Scientist: A lone phenylalanine sits in a loop at this site on the erythromycin biosynthesis protein CIII-like C-terminal domain-containing protein from Anaerolineales.

The target sequence is MVIHHGGAGTTSAGLRAGIPNIVVPFTADQPFWGSRVFASGAGPKPILVKNLSVEKLAQAIVEAESNVIRQQAQAIGQVIRGEDGVGEAIRLIESYVFEFENPD

The starting minibinder is MSERLKKIKFGFKKDSPDSPEDKMLMAVRFALENGKPEIADELAKRYLGGVSYEEVKEYLDKMEEIFSATVKYLDEKEANQ

Predicted starting complex, target first:
Amino acid sequence: MVIHHGGAGTTSAGLRAGIPNIVVPFTADQPFWGSRVFASGAGPKPILVKNLSVEKLAQAIVEAESNVIRQQAQAIGQVIRGEDGVGEAIRLIESYVFEFENPD
Amino acid sequence: MSERLKKIKFGFKKDSPDSPEDKMLMAVRFALENGKPEIADELAKRYLGGVSYEEVKEYLDKMEEIFSATVKYLDEKEANQ
């Protein structure tokens, strides 16, 4: 599992790694990305750093160790890595012709 | 080192993703470790959403403290079962 602040790039790389993400946001758009991780099933509910405690982080770690979250994080990571493998060449070709939105 | 600690990574450490936010957090930490709080503050204010370096330091210190205590708590709870 990975514990991080929930920055957009950090969240994207955590999901790509295919491991559970525990998000502890403190500023900017980080709370939003924490809620996206939770909604995807790739991690427990985010914990704002101002509310962080041993008990809350302990619960988040135990939840992140569950088979349900671990399997979902792995599945999401496989999708992201698969898209980056085959779809990367296709997206590069298309980006020379059109602008192209990439998923995170 | 506990088995649980080996499985847990911090996103802003050596295994950190290649993102501007992570690079700036590491730059703030590096400036503070080298006794350059004015540089740390400029980086935090410009590139981390206008926070002070003190807010970044508080975050990093709190994360390290609470995480260490949490791993000890969980390991002790399992050992006492």

How do they meet?

Colleague: All structures and outcomes here are computed predictions, not laboratory findings. That phenylalanine, target F26, touches binder L25 and Y59. A binder loop pairs backbones with the target's first strand, while the binder's fourth helix lies against target V54, L57, A58 and I61. Mutations refer to the binder, and each variant faces the baseline, the best design so far.

Scientist: What do G11K, M63E and L74Y do together?

Colleague: They are predicted to diminish binding sharply. No reliable pose emerges. In the baseline, G11 hydrogen-bonds to target I3, M63 rests on target V24, and L74 on target A58 and I61. Charge or extra bulk may suit those nonpolar spots poorly, but no mutation is isolated.

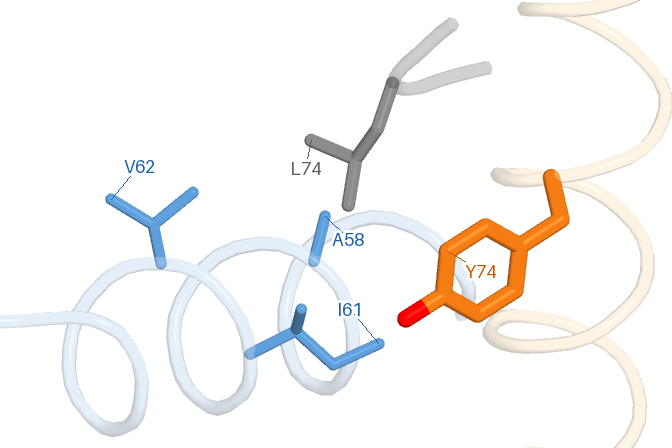
L74Y overlaid on the baseline pose near target A58, I61 and V62, with the old side chain gray, the new orange and target residues blue. Each close-up shows one of several predicted models, with close polar atoms joined by dashes; the text counts only contacts that most of the models share.

Scientist: And P17V, E21V and F67L?

Colleague: Predicted affinity is about the same, so the baseline stays. Leucine covers target I3 and L57 as phenylalanine does, suggesting that position 67 needs no ring. Position 17 makes no lasting contact, and 21 only grazes the target.

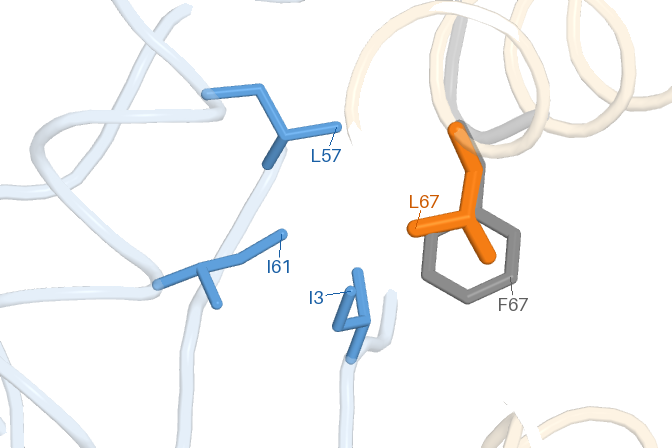
F67L beside target I3, L57 and I61.

Scientist: What about K9L, P17F, Y59F and L74Y?

Colleague: The modelled interaction gets much weaker, with no dependable pose. Phenylalanine lacks the hydroxyl that lets Y59 hydrogen-bond to the backbone of target V24. That may matter, but the variant also alters strand-pairing K9 and enlarges L74.

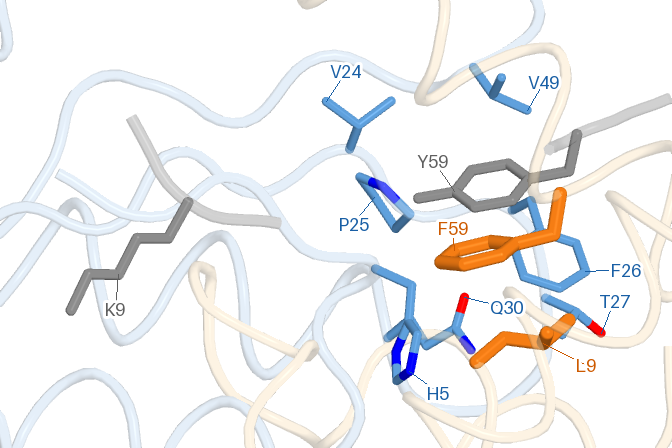
Y59F and K9L overlaid on the baseline pose, with target H5, V24, F26 and V49.

Scientist: How do R4A, K7L, I8V and L74A fare?

Colleague: They are expected to hurt badly. The pose is uncertain, leaving only the old contacts to reason from. R4 forms a salt bridge with target E65, K7 bonds to the backbone of target M1, and R4, I8 and L74 all touch target I61. Shortening those three plausibly uncovers that patch.

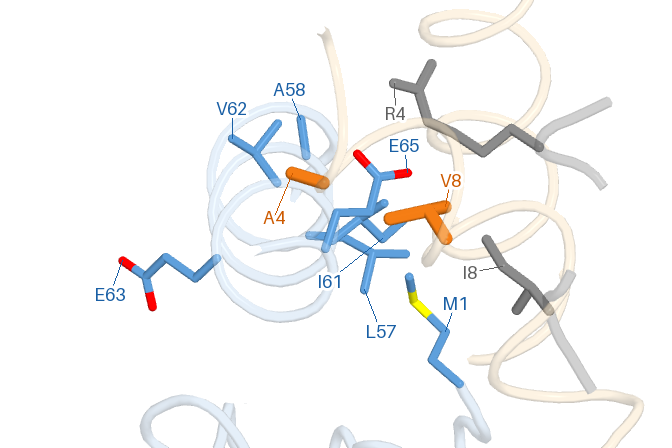
I8V and R4A overlaid on the baseline pose near target M1, I61 and E65.

Scientist: G11Y alone?

Colleague: Predicted binding hardly moves, and it isn't kept. Tyrosine retains the backbone bond to target I3 and adds contact with target V2. There is evidently room for a ring, without a clear reward.

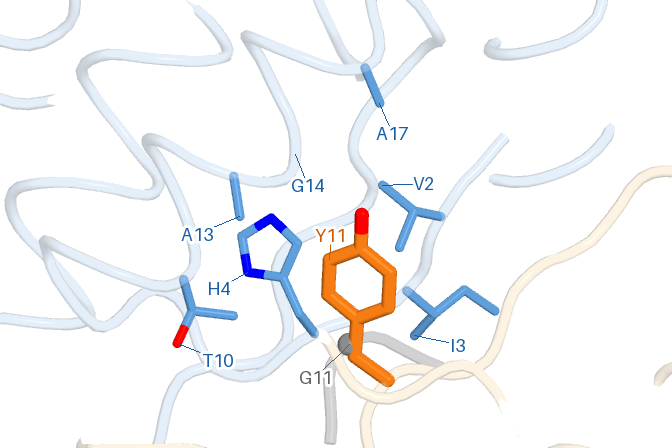
G11Y near target V2, I3 and H4.

Scientist: Take G11P, L25M and T70A.

Colleague: This set is predicted to improve binding and becomes the baseline. Proline, having no amide hydrogen, gives up the bond to target I3 and leans on target H4. M25 keeps target H5 and F26, and A70 keeps target L57 and A58. Binder A69 and L74 gain target V54 and V62, though K7 loses its backbone bond. Perhaps the smaller alanine lets the helix settle closer, but the credit is shared.

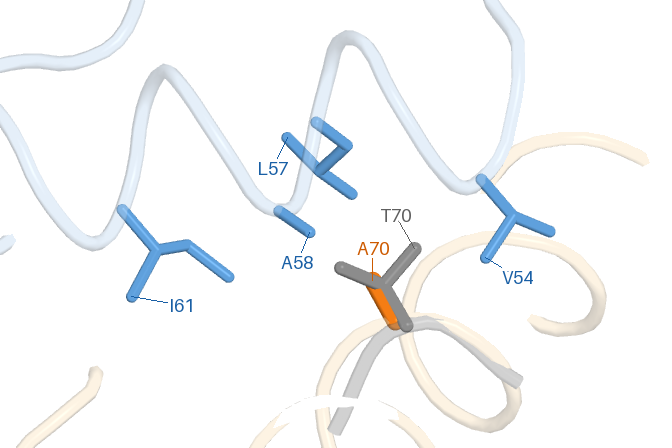
T70A against target V54, L57, A58 and I61.

Scientist: What if M25L restores the leucine?

Colleague: The modelled interaction is essentially unchanged, so methionine stays. Leucine holds target H5 but loses F26, suggesting that L25M contributes little to the preceding gain.

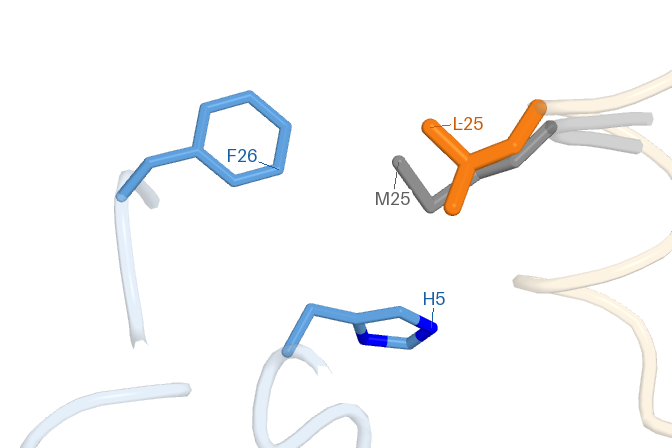
M25L beside target H5 and F26.

Scientist: And D15E?

Colleague: It is expected to make no real difference and is dropped. Neither acidic side chain steadily reaches the target, although binder K9 picks up target I19.

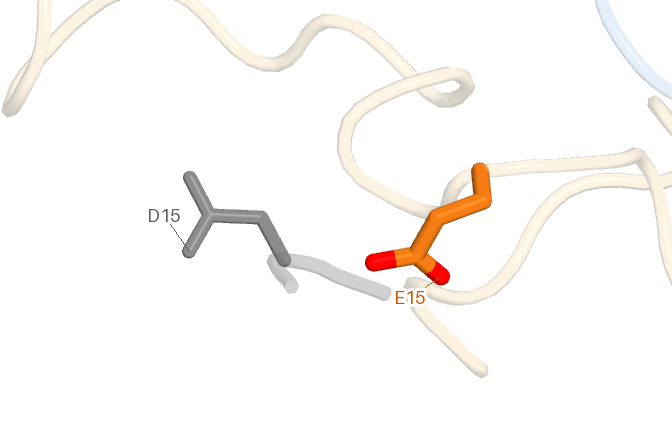
D15E, with the old binder overlaid on the new pose and no target residue nearby.

Scientist: What comes of M1P, F10L, M24N and F30K?

Colleague: Predicted affinity is higher, and all four carry forward. L10 takes over phenylalanine's nonpolar contact with target I3, and binder D18 gains target A13. The other three positions have no steady target contact, so the interface explains little of this.

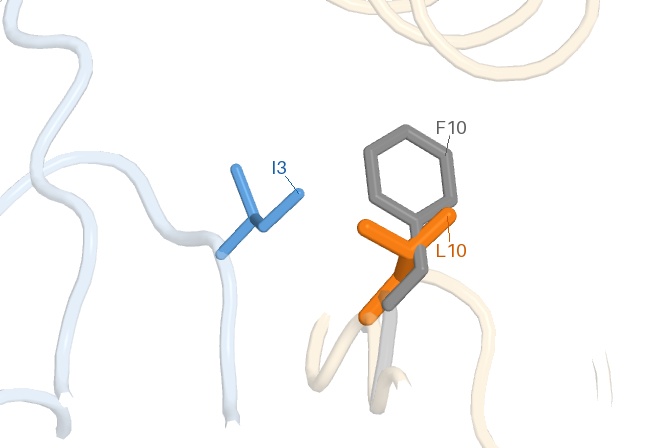
F10L against target I3.

Scientist: How about K7V, Y59K and K62H?

Colleague: They are predicted to impair binding severely. No trustworthy pose remains. Lysine cannot reproduce the broad ring that Y59 lays against target H5, V24, F26 and V49, and histidine may be too short for K62's bond to the target V49 backbone. K7 only brushes the target, making it a less likely cause.

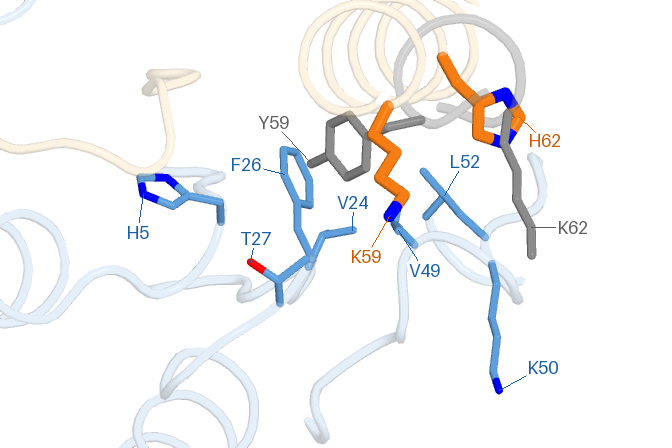
Y59K and K62H with target H5, V24, F26 and V49.

Scientist: R4K, I8N and Y59F?

Colleague: Predicted affinity is far lower. K4 loses the salt bridge to target E65, polar N8 leaves target M1, I3 and I61, and binder K9 comes unpaired from the strand. F59 keeps much of its packing but loses target V49 and the hydrogen bond to V24. New contacts with target T10 and A13 apparently cannot compensate.

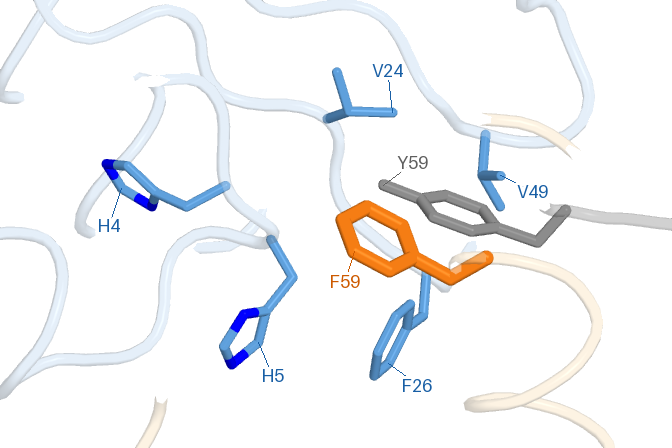
Y59F among target H4, H5, V24, F26 and V49.

Scientist: What does Y53A do?

Colleague: It is predicted to boost binding and joins the baseline. Neither side chain has a lasting target contact, so contacts don't explain it. Alanine favors helices and might steady the fourth one, but that is conjecture.

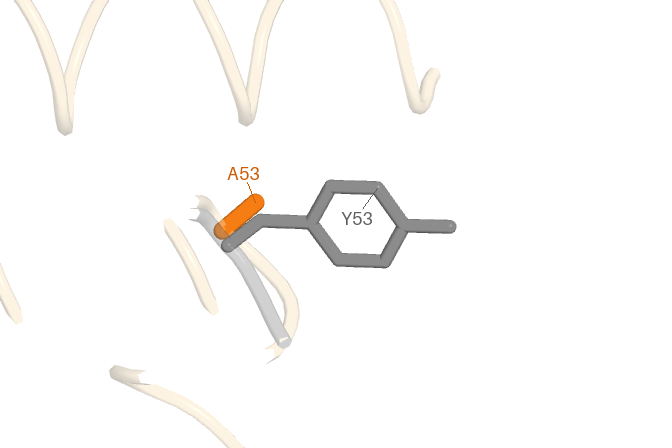
Y53A, with no target residue nearby.

Scientist: Consider K9I, L10E and L48P.

Colleague: The modelled interaction gets far weaker. The binder shifts, position 9 loses its backbone bonds to target M1 and I3, and position 10 leaves I3. Glutamate is a poor partner for isoleucine, which could undo the pairing. Position 48 merely skims the target either way.

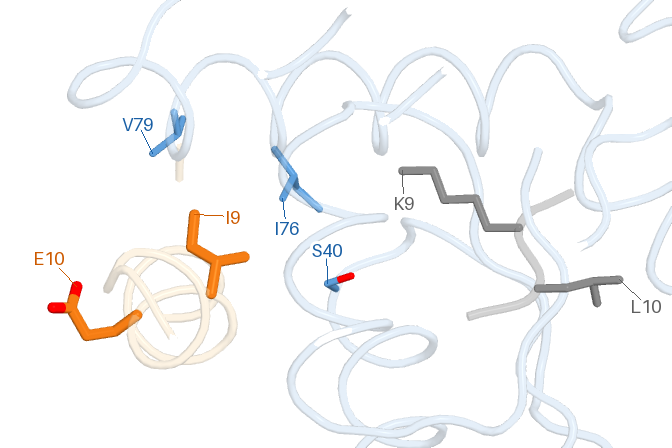
K9I and L10E, with the old binder overlaid on the new pose, near target S40, I76 and V79.

Scientist: And K9E, P11G, M25L and Y59L?

Colleague: Together they are expected to hurt greatly. E9 preserves the strand pairing, but G11 trades packing on target V2, H4 and T10 for a backbone bond. L59 keeps target F26 and V49 while losing H5 and V24. Since M25L alone is neutral, the lost tyrosine and proline are my main suspects.

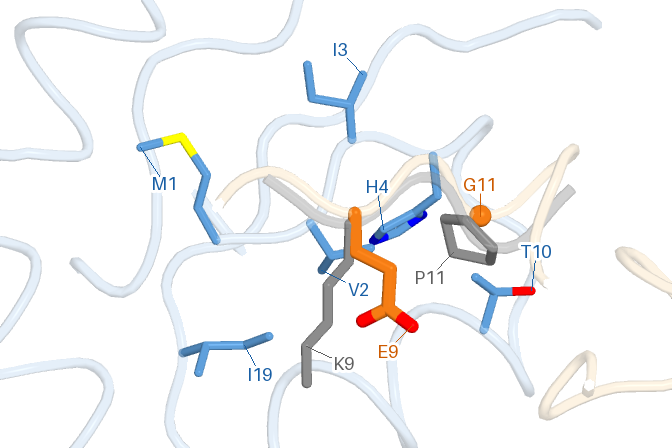
K9E and P11G along target M1, V2, I3 and H4.

Scientist: What about S16N?

Colleague: Predicted affinity stays level, and serine remains. Neither small polar residue holds the target. Nearby, binder E21 gains target H5 while binder D18 loses target A13.

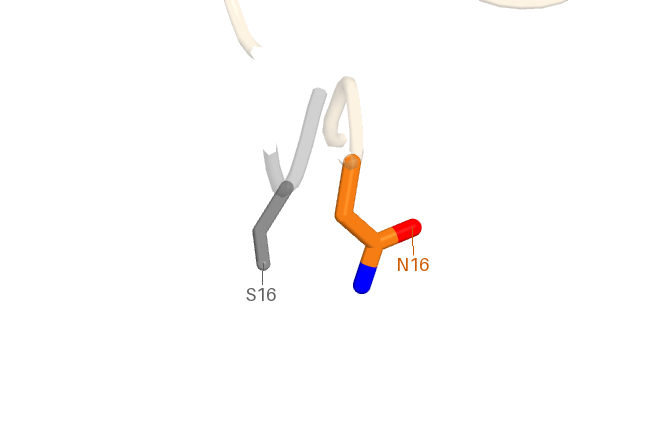
S16N, with no target residue in range.

Scientist: How do K14P, M26V and A69E do?

Colleague: The modelled interaction gets stronger, making this the baseline. E69 touches target V54 as alanine does, presumably through its carbon stem. Positions 14 and 26 make no steady contact, and binder D22 even loses its bond to target H5. Proline might stiffen the loop, but the contacts offer no explanation.

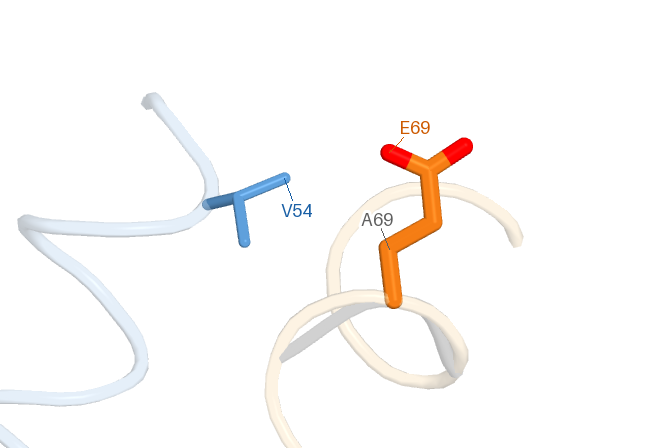
A69E beside target V54.

Scientist: And P11G, M63F and L74E?

Colleague: They are predicted to diminish binding steeply. Glycine again swaps proline's packing for a backbone bond, F63 moves from target V24 to I3, and E74 loses target I61 while bringing charge to a nonpolar surface. Binder S19 also leaves target G9 and T10. Any of these could contribute.

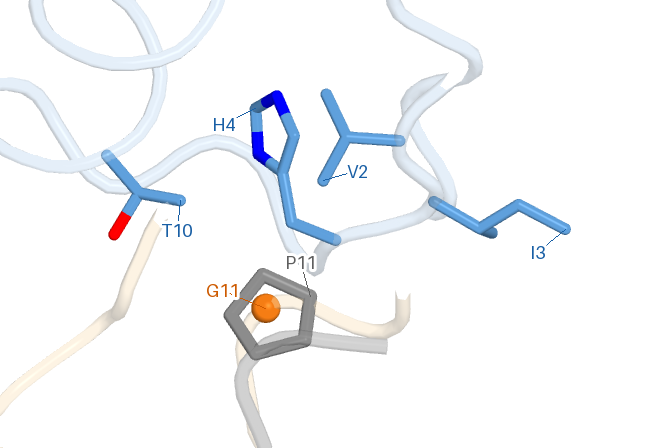
P11G near target V2, I3, H4 and T10.

Scientist: Which design comes out on top?

Colleague: The one combining M1P, F10L, G11P, K14P, M24N, L25M, M26V, F30K, Y53A, A69E and T70A. Its predicted affinity is far higher than the start's, with a confidently modelled interface.

Its sequence is PSERLKKIKLPFKPDSPDSPEDKNMVAVRKALENGKPEIADELAKRYLGGVSAEEVKEYLDKMEEIFSEAVKYLDEKEANQ

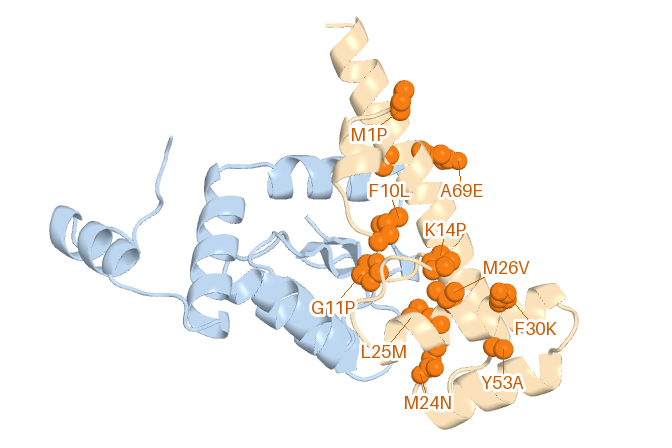
The final complex, target pale blue and binder pale orange, with side chains that differ from the start as orange spheres.

Scientist: So what does this target want?

Colleague: The predictions favor a binder loop paired through K9's backbone with target M1 and I3, flanked by nonpolar residues at 8 and 10, with proline at 11. They favor tyrosine at 59, offering a ring to target H5 and F26 and a hydroxyl to the V24 backbone. Binder M63, I66, F67, A70 and L74 supply nonpolar cover from target V24 across to L57, A58 and I61. Polar links complete the interface: binder R4 to target E65, S19 and D22 to target T10, and K62 to the target V49 backbone.

The predictions argue against replacing Y59 or L74, putting polar residues at 8 or 10, or adding charge at 63. Those warnings all come from combined mutations, so individual blame remains uncertain.